# Substitutions in a minibinder against an Arthrobacter DUF6314 domain-containing protein

Target sequence: MDETAPGSLGVEDPIAFLTGVWWTERRLLDRASGISGTFSGLTTFTPDSDGLAWVEEGTACWPHFQAPASRTYRVSAVGATMIVRFPDQRVLCRLDLRSGQAQDVHGCPLDTYRVAFHIRAADAIEYSWDVTGPAKDHFLSTRLTRLR

Starting minibinder: MTLEEYFEIVKEKFKKKKIPDDKLWELAEILQEIEDVMGGEGADPSEETYEYAIKLATGEIKKN

All structures and effects described here are a model's predictions, and none was verified by measurement.

## Step 1: V10L

There was reason to expect stronger binding from V10L, so it entered the parent sequence. Neither valine nor leucine made steady target contact from this position in helix 1. Elsewhere, binder I34 picked up target A60, while binder L56 lost target F65. The benefit was probably indirect, perhaps from better packing within the binder.

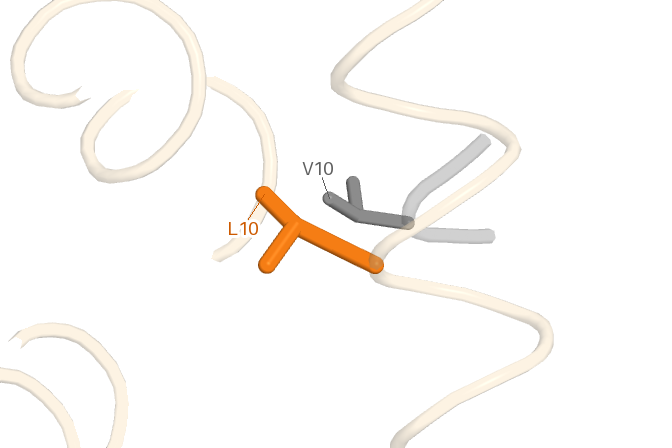
V10L, with the old side chain gray and the new one orange; target residues, blue in these close-ups, are too distant to appear. In every panel, a dashed line is a polar contact in that particular model; only those that persist from model to model count as bonds in the text.

## Step 2: Y52R

Grafting Y52R onto the parent sequence greatly loosened its predicted grip. In helix 3, the tyrosine had rested against target A67 and P68. Arginine reached target F65, A67 and the Q66 backbone but let go of P68, and binder E41 lost its hydrogen bonds to target H106 and Y113. A flexible, charged chain was probably a poor substitute for a ring lying against proline.

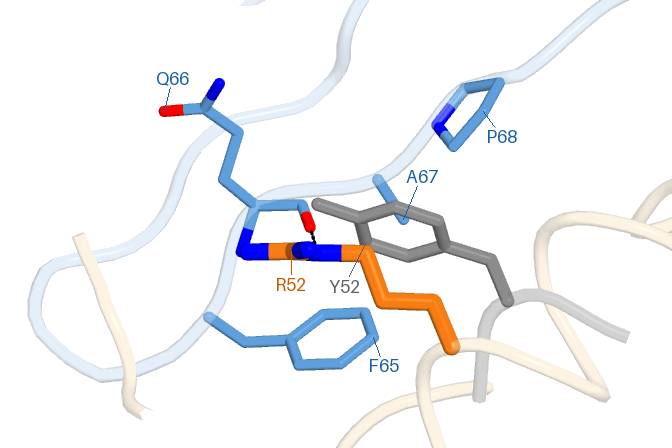
Y52R beside target F65, Q66, A67 and P68.

## Step 3: D36E

The D36E substitution severely compromised predicted affinity. Both acids packed against target H138 from helix 2, though binder E41 no longer touched target F86 in the variant. With the charge unchanged, the extra methylene may have been the problem, but the contacts did not explain so large a loss.

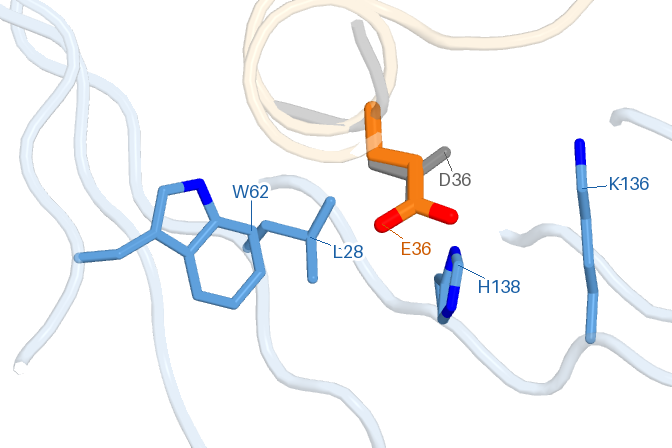
D36E with target L28, W62, K136 and H138.

## Step 4: G42N

For the G42N variant, computed binding was weaker than the parent's. The glycine, in the loop after helix 2, had only grazed target R71 and F86, whereas asparagine packed against F86. The added contact did not pay off, possibly because this loop needed glycine's small size or backbone freedom.

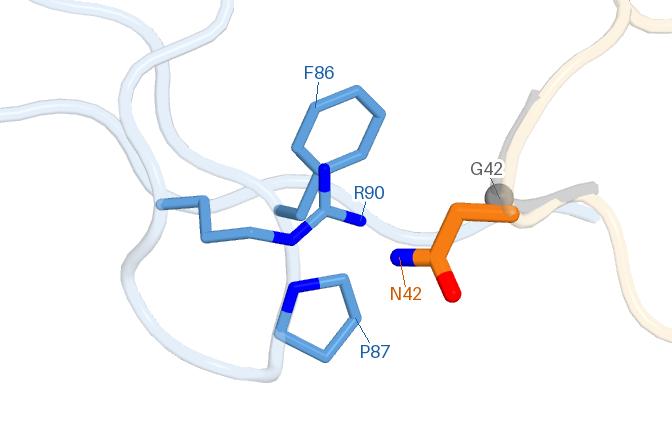
G42N near target F86, P87 and R90.

## Step 5: D36N

Much weaker binding was expected from D36N. Asparagine kept the contact with target H138, but binder E33 lost its backbone hydrogen bond to target W62. Since glutamate had also fared badly, the position seemed to need both aspartate's length and its charge. Target K136, which had formed a salt bridge with D36 in the starting design, may have contributed to that preference.

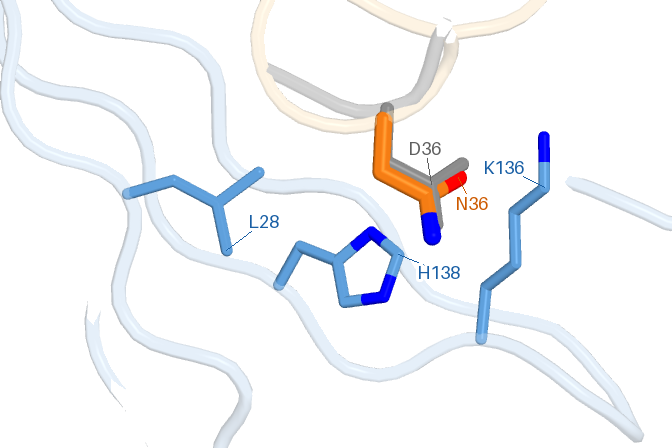
D36N with target L28, K136 and H138.

## Step 6: V37N

Introducing V37N sharply weakened the modelled grip. From helix 2, valine had packed against target L28, T38, A60 and W62, while its backbone hydrogen-bonded to R26. The variant could not be placed reliably on the target. Burying a polar amide in this largely nonpolar pocket probably cost too much.

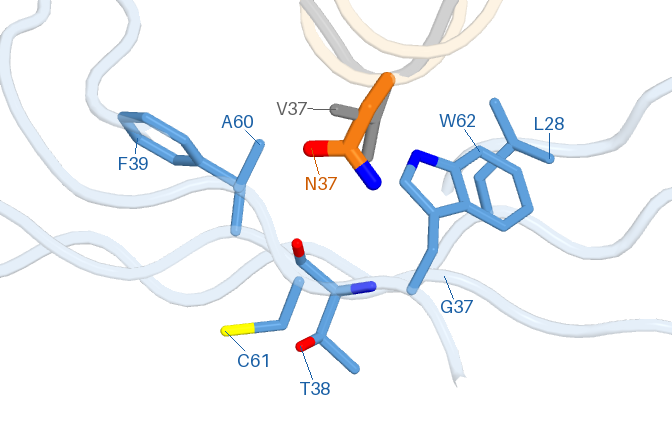
V37N among target L28, T38, F39, A60 and W62.

## Step 7: G40S

G40S cut predicted affinity substantially. This loop glycine had only brushed target Y113, whereas serine formed hydrogen bonds with target R71 and Y73. Next door, however, binder E41 lost its backbone hydrogen bond to Y113. Even a small side chain may have pushed the loop out of its preferred shape.

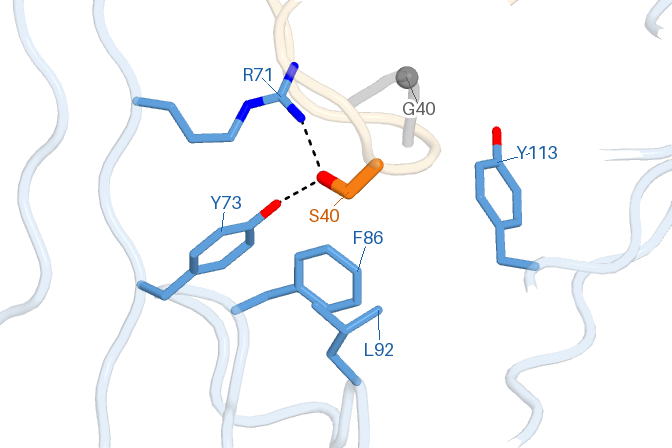
G40S with target R71, Y73, F86 and Y113.

## Step 8: I34R

The I34R variant was computed to bind far more weakly than the parent. Isoleucine had packed against target A60 and F65 from helix 2, and with arginine the model found no convincing binding arrangement. A long, charged side chain was likely a poor match for this nonpolar patch.

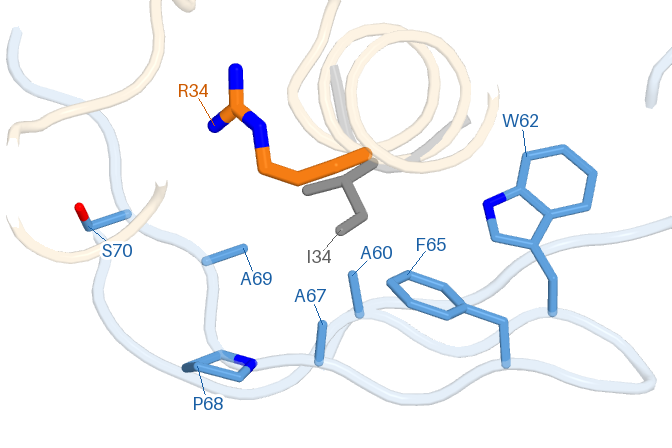
I34R near target A60, W62, F65 and A67.

## Step 9: A43D

There was reason to expect much weaker binding with A43D. The loop alanine had packed against target R71, but aspartate made no lasting target contact, despite the prospect of pairing with that arginine. Binder E41 also lost its backbone hydrogen bond to target Y113, and binder T49 its bond to the target P68 backbone, suggesting that the loop and its surroundings had shifted.

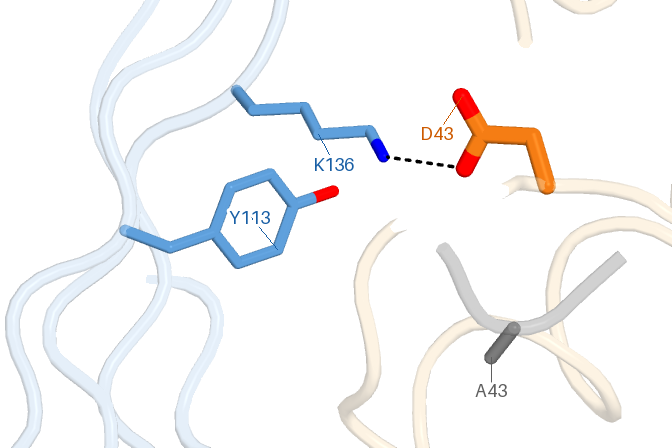
A43D with target Y113 and K136, the old binder overlaid on the new pose.

## Step 10: I34M

Putting I34M into the parent sequence greatly loosened the predicted grip. As with arginine, the binder's position became uncertain, leaving no reliable counterpart to isoleucine's contacts with target A60 and F65. Methionine is nonpolar, so hydrophobicity alone seemed insufficient. Both replacements were longer and more flexible, which pointed to a need for a compact, branched shape.

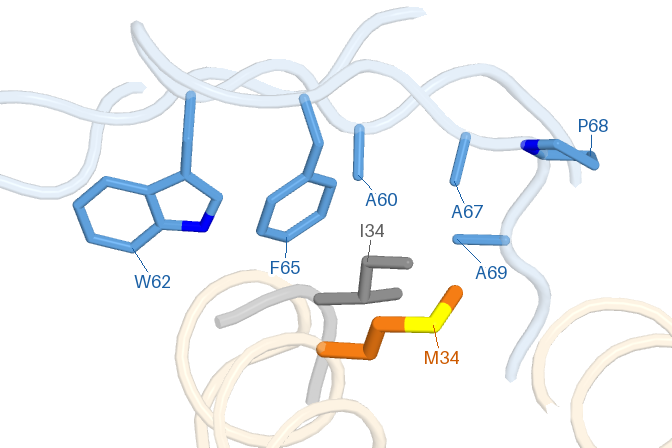
I34M near target A60, W62, F65 and A67.

## Step 11: E48L

The E48L substitution badly compromised modelled affinity. Glutamate and leucine both packed against target P68 from helix 3, and no contact was lost elsewhere, so the contacts left this result unexplained.

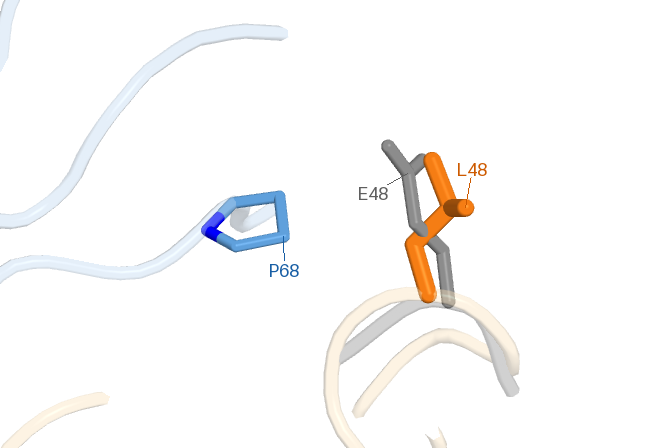
E48L beside target P68.

## Step 12: M38W

Predicted binding of the M38W variant fell far below the parent's. Methionine had reached from helix 2 to target F39, A69 and S70, with a backbone hydrogen bond to R71. Tryptophan gave no dependable pose. Its rigid indole was probably too bulky for a space that a slender, flexible chain could fill.

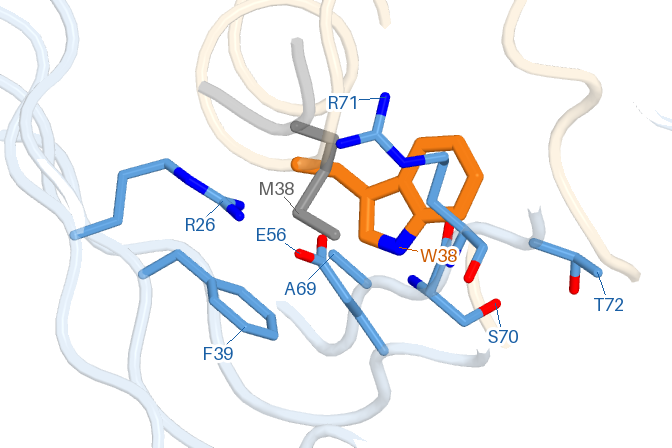
M38W overlaid on the parent's pose, with target F39, E56, A69, S70 and R71.

## Step 13: E41D

E41D was expected to weaken binding. The loop glutamate had formed a salt bridge with target R90, hydrogen-bonded to H106 and, through its own backbone, to Y113, and packed against F86, C108 and Y113. Aspartate still touched F86 and Y113 but switched its polar partners to target R71 and Y73. It was apparently too short to reach R90 and H106, and the new partners did not fully compensate.

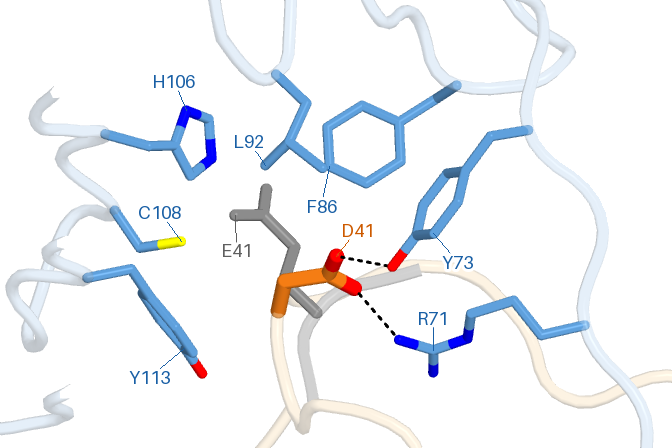
E41D among target R71, Y73, F86, H106, C108 and Y113.

## Step 14: G42Y

Grafting G42Y onto the parent loosened its computed grip considerably. Like asparagine, tyrosine packed against target F86, which glycine had hardly touched. No other contacts changed to explain the loss, but the larger residue carried the larger penalty, consistent with limited room at this loop position.

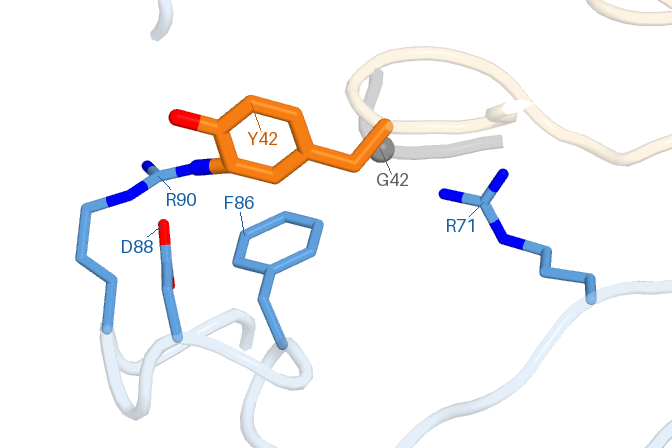
G42Y near target R71, F86, D88 and R90.

## Step 15: Y52N

Y52N reduced predicted affinity sharply. Asparagine touched target P68 and hydrogen-bonded to its backbone, but gave up tyrosine's contact with A67. Binder E41 lost its salt bridge to target R90 and its backbone bond to Y113. Neither arginine nor asparagine covered both A67 and P68, suggesting that the broad aromatic ring helped seat the whole binder.

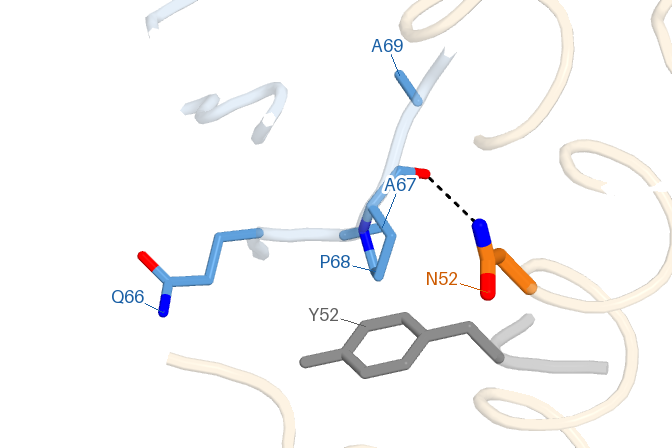
Y52N beside target Q66, A67, P68 and A69.

## Step 16: L27A

The L27A variant was predicted to bind far more strongly than the parent, and the substitution was kept. Neither residue made steady target contact from this position in helix 2. Elsewhere, binder G40 gained a backbone hydrogen bond to target R71, L56 regained target F65, and I34 moved from target A60 to A67, while T49 lost its bond to the target P68 backbone. The smaller side chain may have let the helices settle differently against the target.

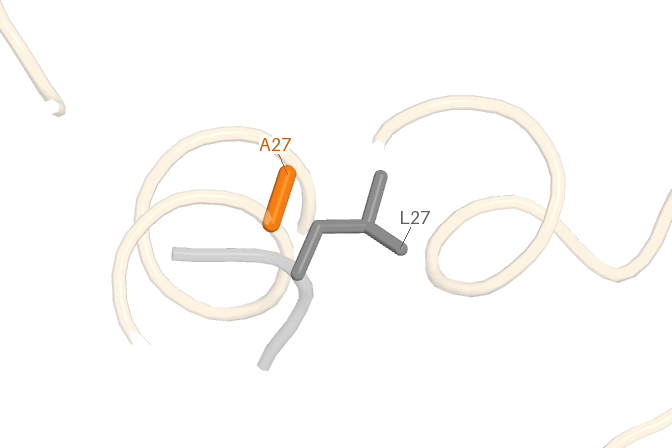
L27A, with no target residue close enough to be drawn.

## The final design and what the target favored

The best design combined V10L and L27A and was predicted to bind far better than the starting minibinder, with a confidently modelled interface.

Final sequence: MTLEEYFEILKEKFKKKKIPDDKLWEAAEILQEIEDVMGGEGADPSEETYEYAIKLATGEIKKN

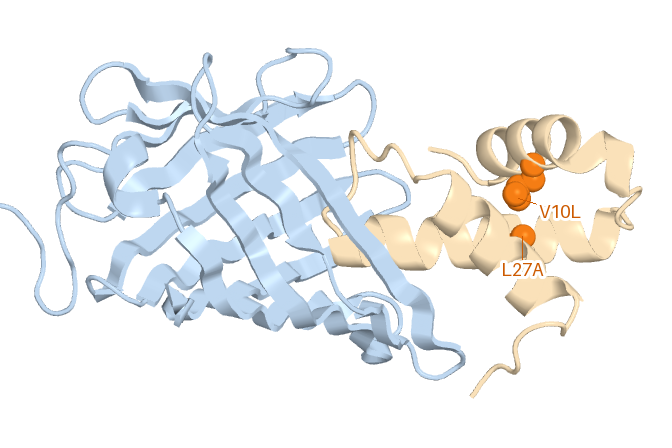
The final complex, with the target pale blue, the binder pale orange and the substituted side chains as orange spheres.

On helix 2, the predictions favored closely fitting nonpolar residues: branched I34 against target F65 and A67, small V37 against T38, A60 and W62, and flexible M38 against F39 and A69 through R71. Polar or larger replacements at these positions left no reliable pose. Beside target H138, binder D36 was preferred to both a longer acid and a neutral amide.

In the loop, the predictions favored E41, an acid long enough to reach target R90 and H106, with glycines on both sides and a small alanine at 43. In the final design, the backbones of binder G40, E41 and G42 hydrogen-bonded to target R71.

On helix 3, aromatic Y52 suited target A67 and P68, and E48 was preferred to leucine. Binder I30, E33, L56 and N64 also met target F65, although none of them was varied.

Overall, the predictions favored preserving these side chains and tuning positions without steady target contact, where both gains arose. They argued against polar groups in the nonpolar pockets, added bulk in the loop, and trading a close fit for a new hydrogen bond.